The target was the aminomethyltransferase C-terminal domain-containing protein from Pseudomonadota, possibly a single domain of it. The site was a largely nonpolar patch of strands bordered by loops.

Target sequence: MGINRYLVMLTAKDSEAHAHGGEPIWLNDKLAGHTTSGTFGHSVGCTVMMGYINCLDTKLEKTLSNGNFEVEIACRRFPAQASLEAPYDPKGVVLEK

The starting binder, a helical miniprotein of 63 residues: SHFFRSEEARRLLDFFRRVLEELRQEGASERHFERLYKFFLKFFPDESDRKALKRIYDDFLAQ

Every structure and outcome described here came from computational prediction, and none was measured.

At the outset, binder helix 1 laid F15, V19 and L23 across the target's L7, M9, S37 to T39, V48 and M50, its ends reaching the target loops at H42 and Y88. Helix 2 brought L36, F39 and F40 onto the target's M9.

The first mutant, F43H, was predicted to bind worse than the start. The phenylalanine, on binder helix 2, had rested on the target's V44, C46 and V48, and with histidine the binder could not be placed reliably. A polar imidazole was probably a poor partner for those nonpolar side chains.

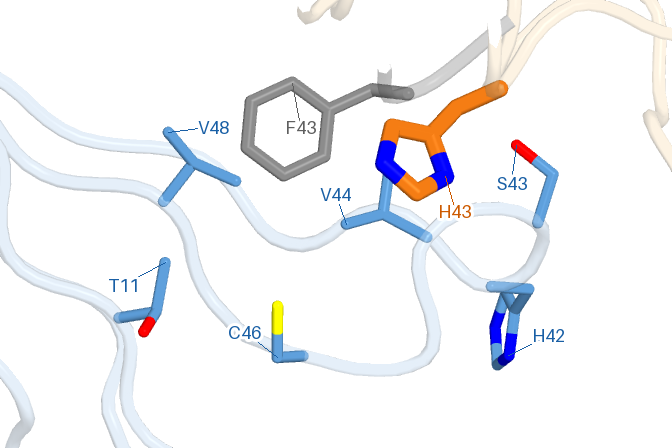
F43H beside the target's V44, C46 and V48, with the old side chain gray, the new one orange and target residues blue. Dashes in these pictures mark polar contacts in a single prediction; the discussion ignores those that don't recur across predictions.

Pairing F4W with E8K on helix 1 was computed to be unfavorable. Both original residues had leaned on the target's H42, and F4 also on its S43. No credible complex emerged, so I could not tell whether the larger ring or the reversed charge was responsible.

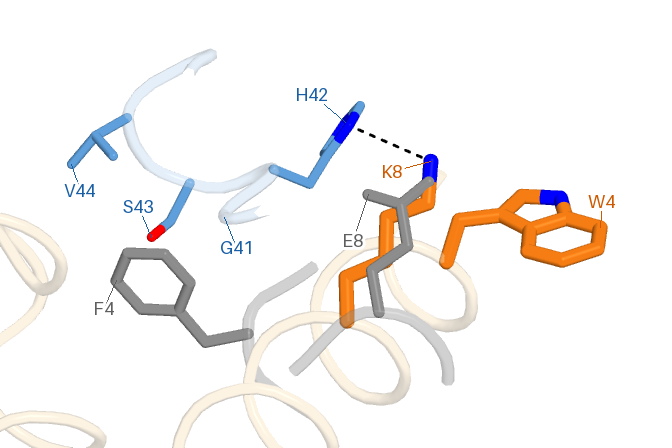
E8K and F4W by the target loop from G41 to V44.

With R11M, F40W and F43L together, predicted binding was weaker. Binder R11 had only grazed the target, whereas binder F40 had covered target M9 and binder F43 the patch around target V44. Reshaping two nonpolar contacts at once may have spoiled the fit, but there was no dependable pose to inspect.

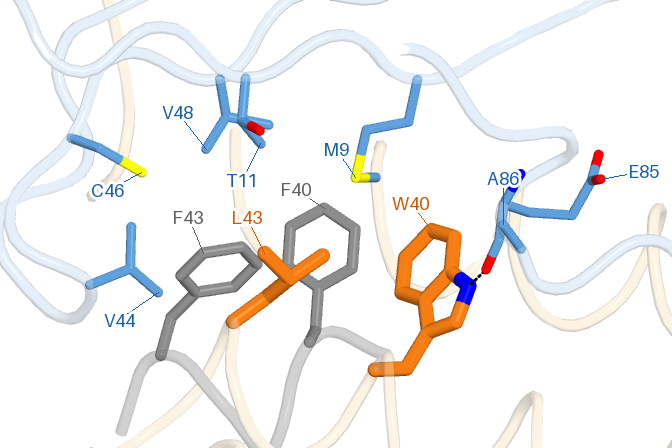
F43L and F40W near the target's M9, V44, C46 and V48.

F15L made the binder more likely to bind, by the model, and this mutant became the working design. From the middle of helix 1, leucine kept the contacts with the target's S37, G38, T39 and V48 but gave up M9 and M49, while binder F43 left target C46. Lost contacts hardly explain a gain; perhaps the smaller side chain let the helix sit more comfortably against the strand.

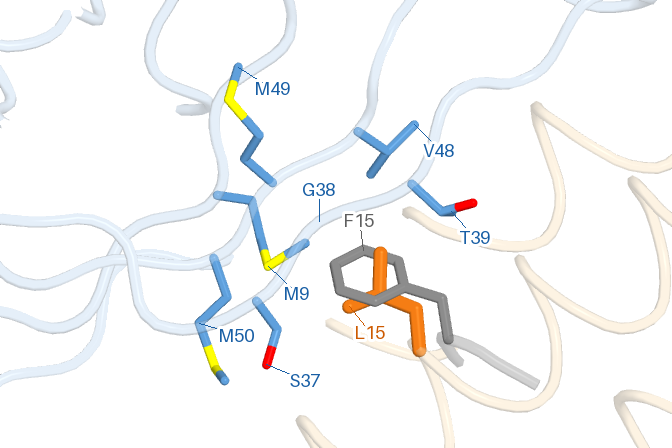
F15L against the target's S37, G38, T39 and V48.

The mutant combining F4E, R18E and L23F was predicted to bind far better, and all three swaps were kept. Binder L23 had touched the target's L7 and Y88; phenylalanine spread over its L7, V8, M9, M50 and A86, a nonpolar surface suited to a broad ring. Binder R18 had merely brushed target S37, while glutamate hydrogen-bonded to it and lay against target M50. Binder position 4 had no lasting contact just before or after the swap. The binder also shifted, giving up contacts with target Y88. I suspected positions 23 and 18, though neither was tested alone.

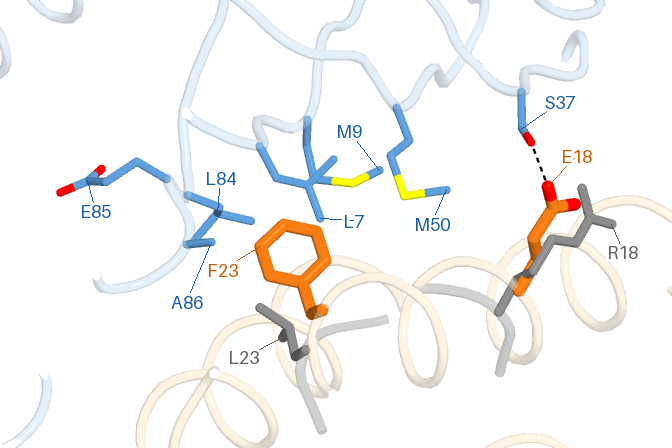
L23F and R18E with the target's L7, M9, S37, M50 and A86.

Predicted binding became much weaker with F43V. The ring had still been lying on the target's V44 and V48, and valine left the complex unresolved. Since valine is also nonpolar, the position seemed to need reach as well as hydrophobicity.

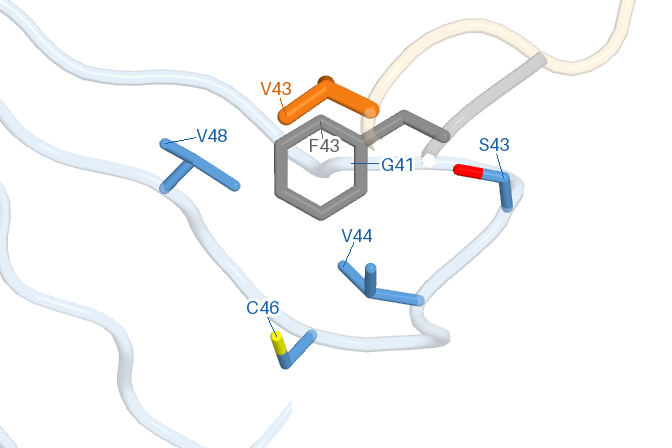
F43V next to the target's V44, C46 and V48.

F39Q was computed to be strongly unfavorable. This helix 2 phenylalanine had spanned the target's M9, T11, V48 and L84, and with glutamine no trustworthy arrangement was found. An amide is costly to bury without hydrogen-bond partners, which this mostly nonpolar surface probably could not supply.

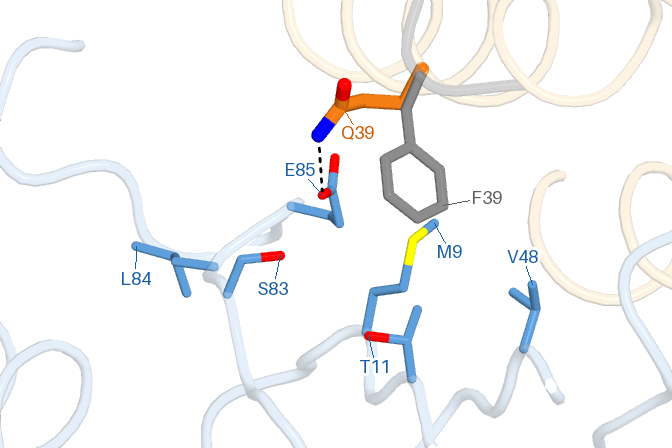
F39Q among the target's M9, T11, V48 and L84.

Swapping in S29G and H32F left predicted binding about the same, and neither was kept. In the binder's loop, glycine lost the serine's glancing contact with target P87. On helix 2, phenylalanine traded the histidine's contact with that proline for the target's M9, E85 and A86. The binder shifted, and its R35 formed a salt bridge with target E85, but its E8 and R11 lost hydrogen bonds to the target's S43 and F40. Gains at one end may have offset losses at the other.

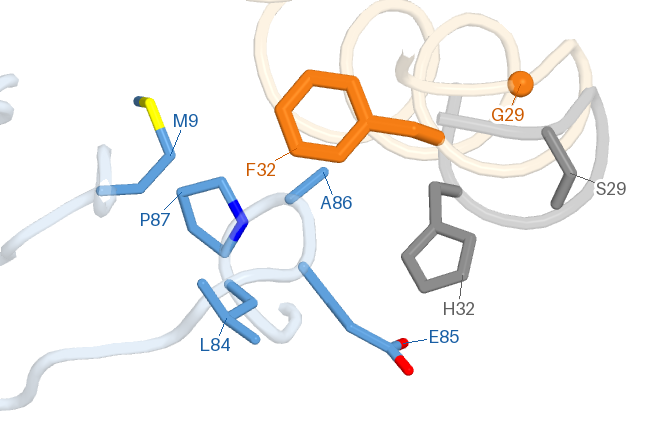
H32F and S29G near the target's M9, E85, A86 and P87.

The L15Q mutant was far less likely to bind, by the model. Leucine had fitted against the target's S37 to T39 and V48; glutamine, though similar in size, gave no reliable docking. With the earlier phenylalanine result, this suggested a preference for a medium-sized, nonpolar side chain.

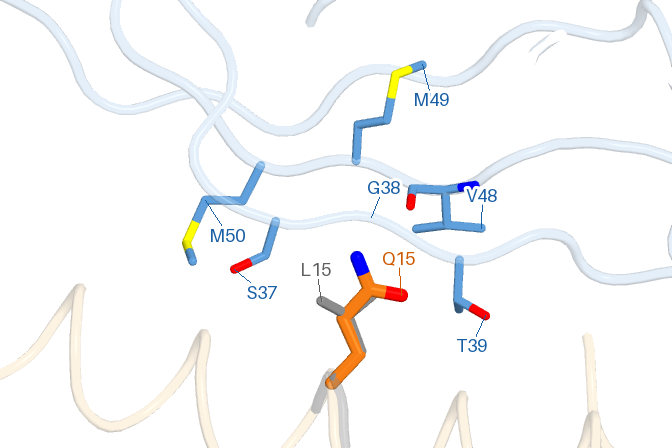
L15Q, laid onto the earlier design's pose, by the target's S37, G38, T39 and V48.

L12Q with E18V was predicted to bind much worse. Binder L12 had rested on target T39, and binder E18 had hydrogen-bonded to target S37, which a valine side chain cannot do. The mutant's placement was uncertain, and either loss on helix 1 could have mattered.

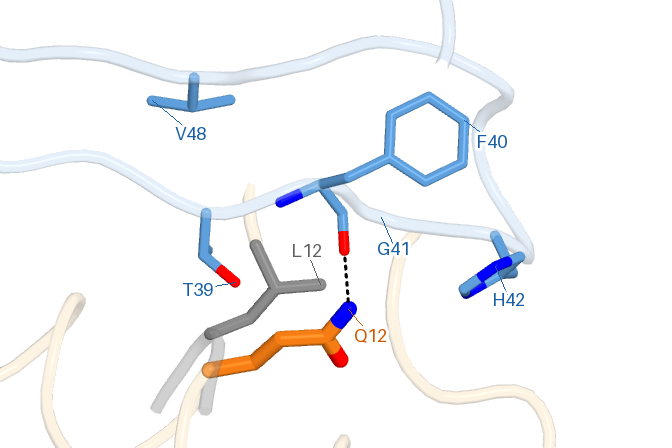
L12Q beside the target's T39 and V48.

For E22Y, G27L and R35I, the computed effect was strongly unfavorable. Binder E22 had lain on the target's L7 and M50 and hydrogen-bonded to its Y52. Binder G27 had skimmed target P87, and binder R35 had leaned on target L84. Replacing a loop glycine can strain a turn, but without a credible pose I could not separate the three swaps.

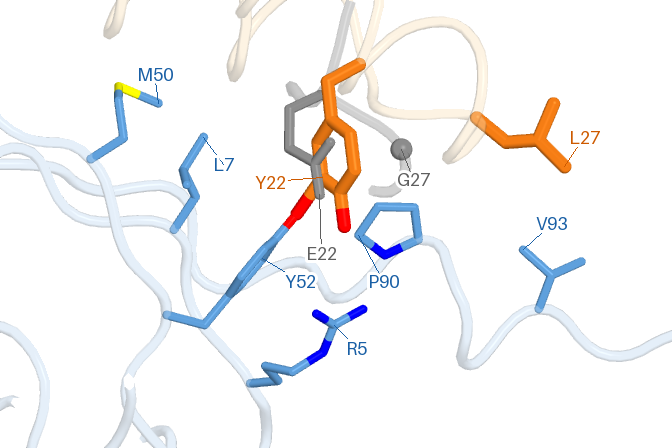
E22Y and G27L near the target's L7, M50, Y52 and P90.

E26A and F33L together gave stronger predicted binding, and both entered the working design. At the end of helix 1, glutamate had made a salt bridge with target R5, hydrogen-bonded to target Y52 and touched target L7. Alanine instead sat against target Y88, its backbone hydrogen-bonded to that of target D89. Binder F39 meanwhile lost target V48. The small side chain may have allowed a close backbone approach worth more than the old polar contacts. Binder position 33 had no persistent target contact either way, though an effect through the fold remained possible.

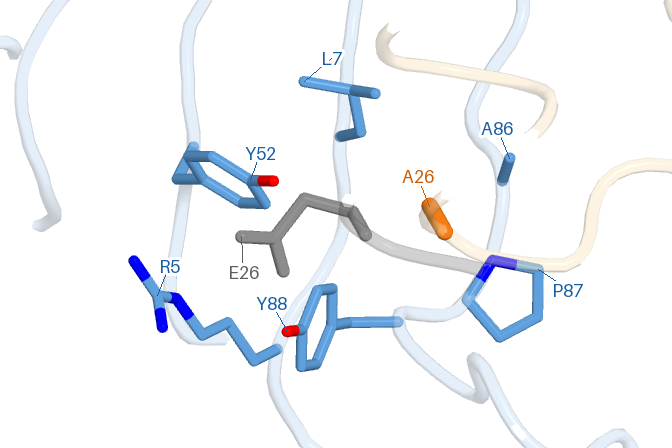
E26A with the target's R5, L7, Y52 and Y88.

Q25E was predicted to bind worse than this new working design. Both glutamine and glutamate, late in helix 1, only grazed target P90, so the contacts did not explain the loss.

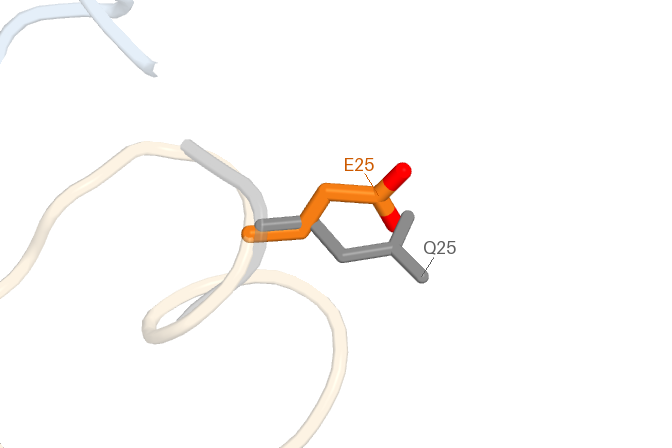
Q25E, with no target residue close enough to draw.

The model rated F39Y with F43I much less likely to bind. Binder F39 had covered the target's M9 and L84, and binder F43 its V44 and V48; the mutant found no convincing position. A buried hydroxyl or a shorter, branched side chain could each have disturbed this nonpolar face of helix 2.

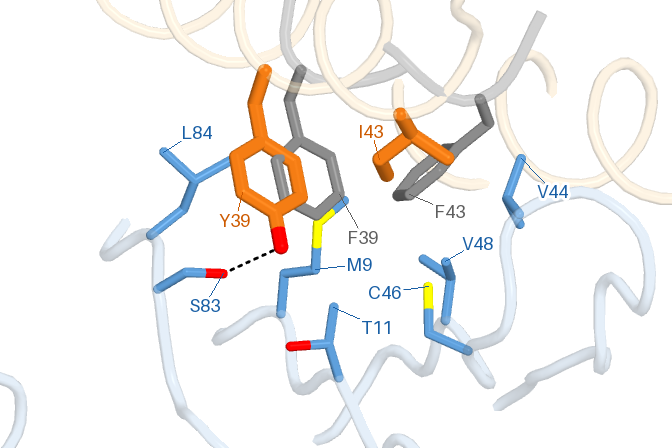
F39Y and F43I against the target's M9, V44, V48 and L84.

Combining E8R, E22K and H32F made predicted binding far weaker. Binder E8 had hydrogen-bonded to the backbone of the target's H42 and S43, binder E22 had lain on target M50, and binder H32 now had a hydrogen bond to the backbone of target L84. No reliable complex remained. Arginine cannot accept hydrogen bonds as a carboxylate does, and a phenyl ring offers no substitute for histidine's nitrogens, so lost backbone bonds were a plausible cause.

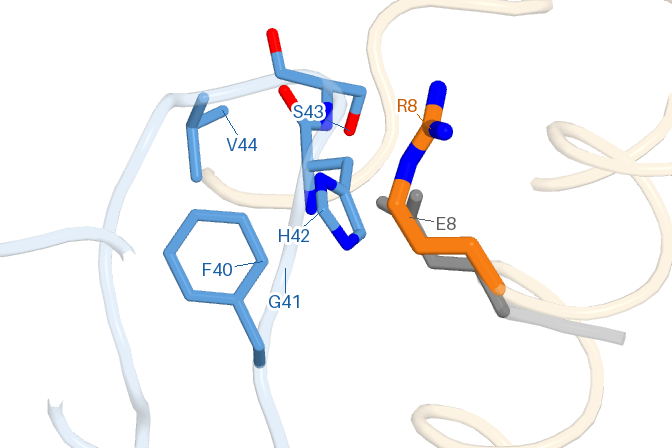
E8R by the target's G41, H42 and S43.

D59E, on helix 3, was computed to be unfavorable. Neither acid held a contact with the target, and the interface offered no explanation.

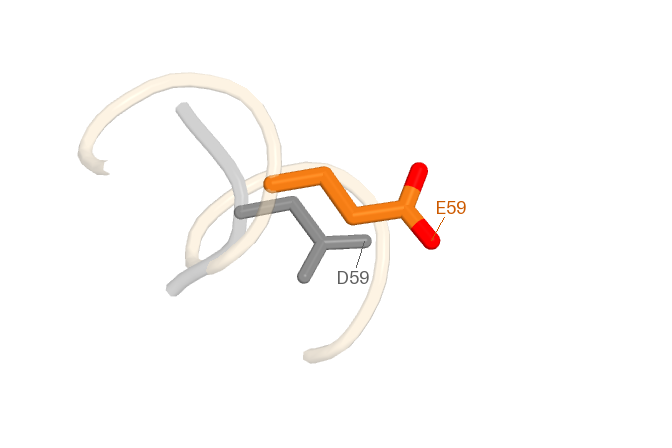
D59E, with no target residue within drawing distance.

The mutant carrying R35Q and F39V was predicted to bind far worse. Both original residues had touched target L84, and the phenylalanine also target M9; afterwards the binder could not be docked with confidence. Losing the ring was my main suspect, given F39Q, although R35Q may have contributed.

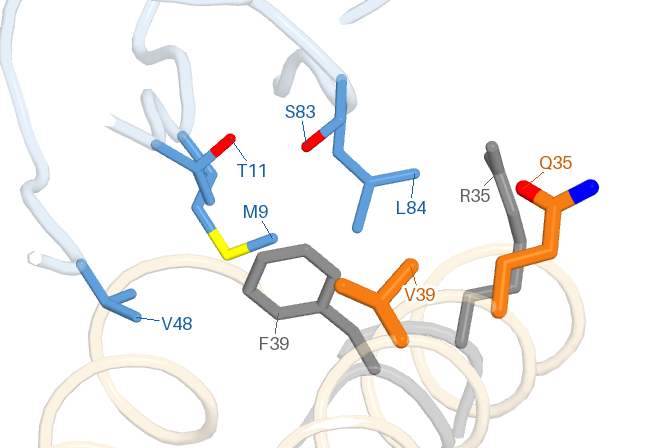
F39V and R35Q near the target's M9 and L84.

With E18K, E22Q and L36W, predicted binding was much weaker. Lysine lost the glutamate's hydrogen bond to target S37 and scarcely reached target M50, while glutamine at binder position 22 stayed on that methionine. Tryptophan kept the leucine's contact with target M9 but exchanged the target's L84 for E85 and A86, and binder L12 came off target V48. The missing hydrogen bond and the added bulk were both plausible causes.

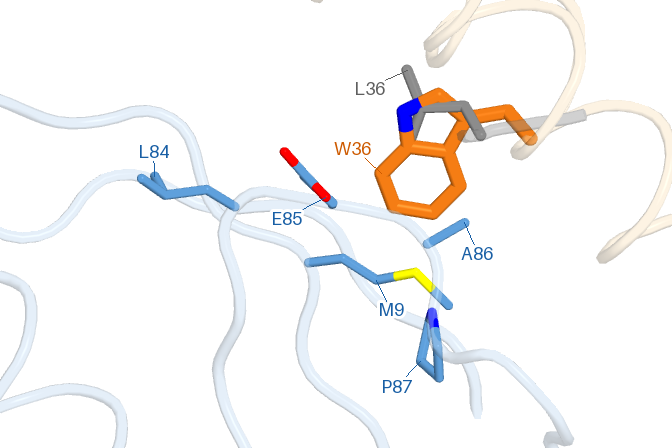
L36W beside the target's M9, L84, E85 and A86.

E34R left the binder less likely to bind, by the model. Neither side chain at this helix 2 position steadily engaged the target, and although binder F43 regained target C46, that did not account for the decline.

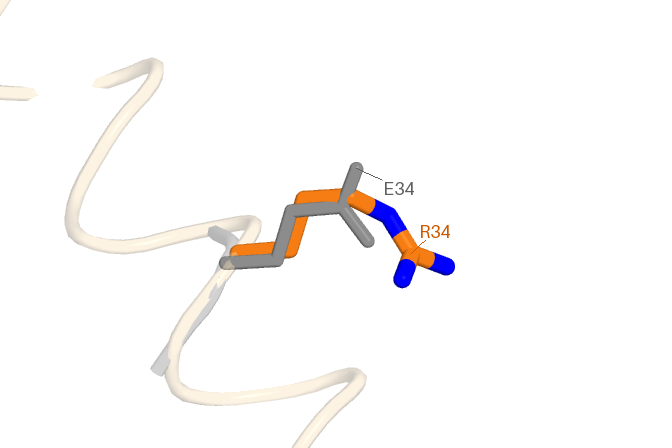
E34R, with no target residue near enough to show.

The best design therefore carried F4E, F15L, R18E, L23F, E26A and F33L. It was predicted to bind far better than the start, with a confidently modelled interface.

Final sequence: SHFERSEEARRLLDLFREVLEEFRQAGASERHLERLYKFFLKFFPDESDRKALKRIYDDFLAQ

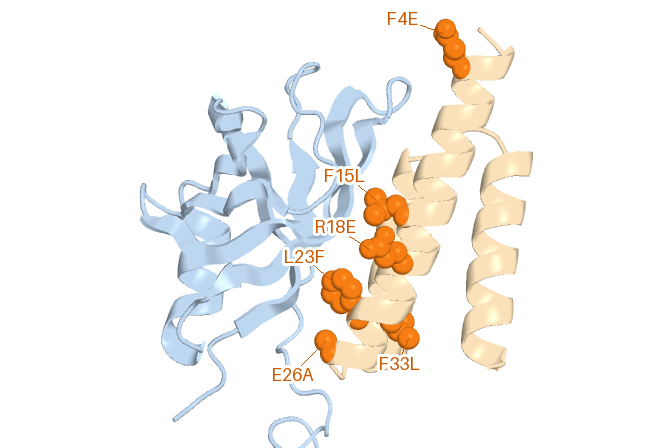
The final complex, with the target pale blue, the binder pale orange and side chains that differ from the start as orange spheres.

Taken together, the predictions favored a nonpolar binder face over the target's L7, M9, V44, V48, M50 and L84. Single swaps gave the firmest evidence: leucine was preferred to phenylalanine or glutamine at binder position 15, and phenylalanine to glutamine at 39 and to histidine or valine at 43. Combined swaps suggested phenylalanine at binder position 23, with the binder's L12, V19, L36 and F40 completing the face.

Around that face, the favored design made hydrogen bonds from binder E8 and R11 to the target's T39 to S43 segment, from binder E18 to target S37, and from binder H32 and a small A26 to the target backbone at L84 and D89. The predictions argued against polar residues at binder positions 15, 39 and 43 and against trimming the rings at 39 and 43. More tentatively, since these came only in combination, they also disfavored tryptophan at 36 or 40 and positive charge at 8, 18 or 22.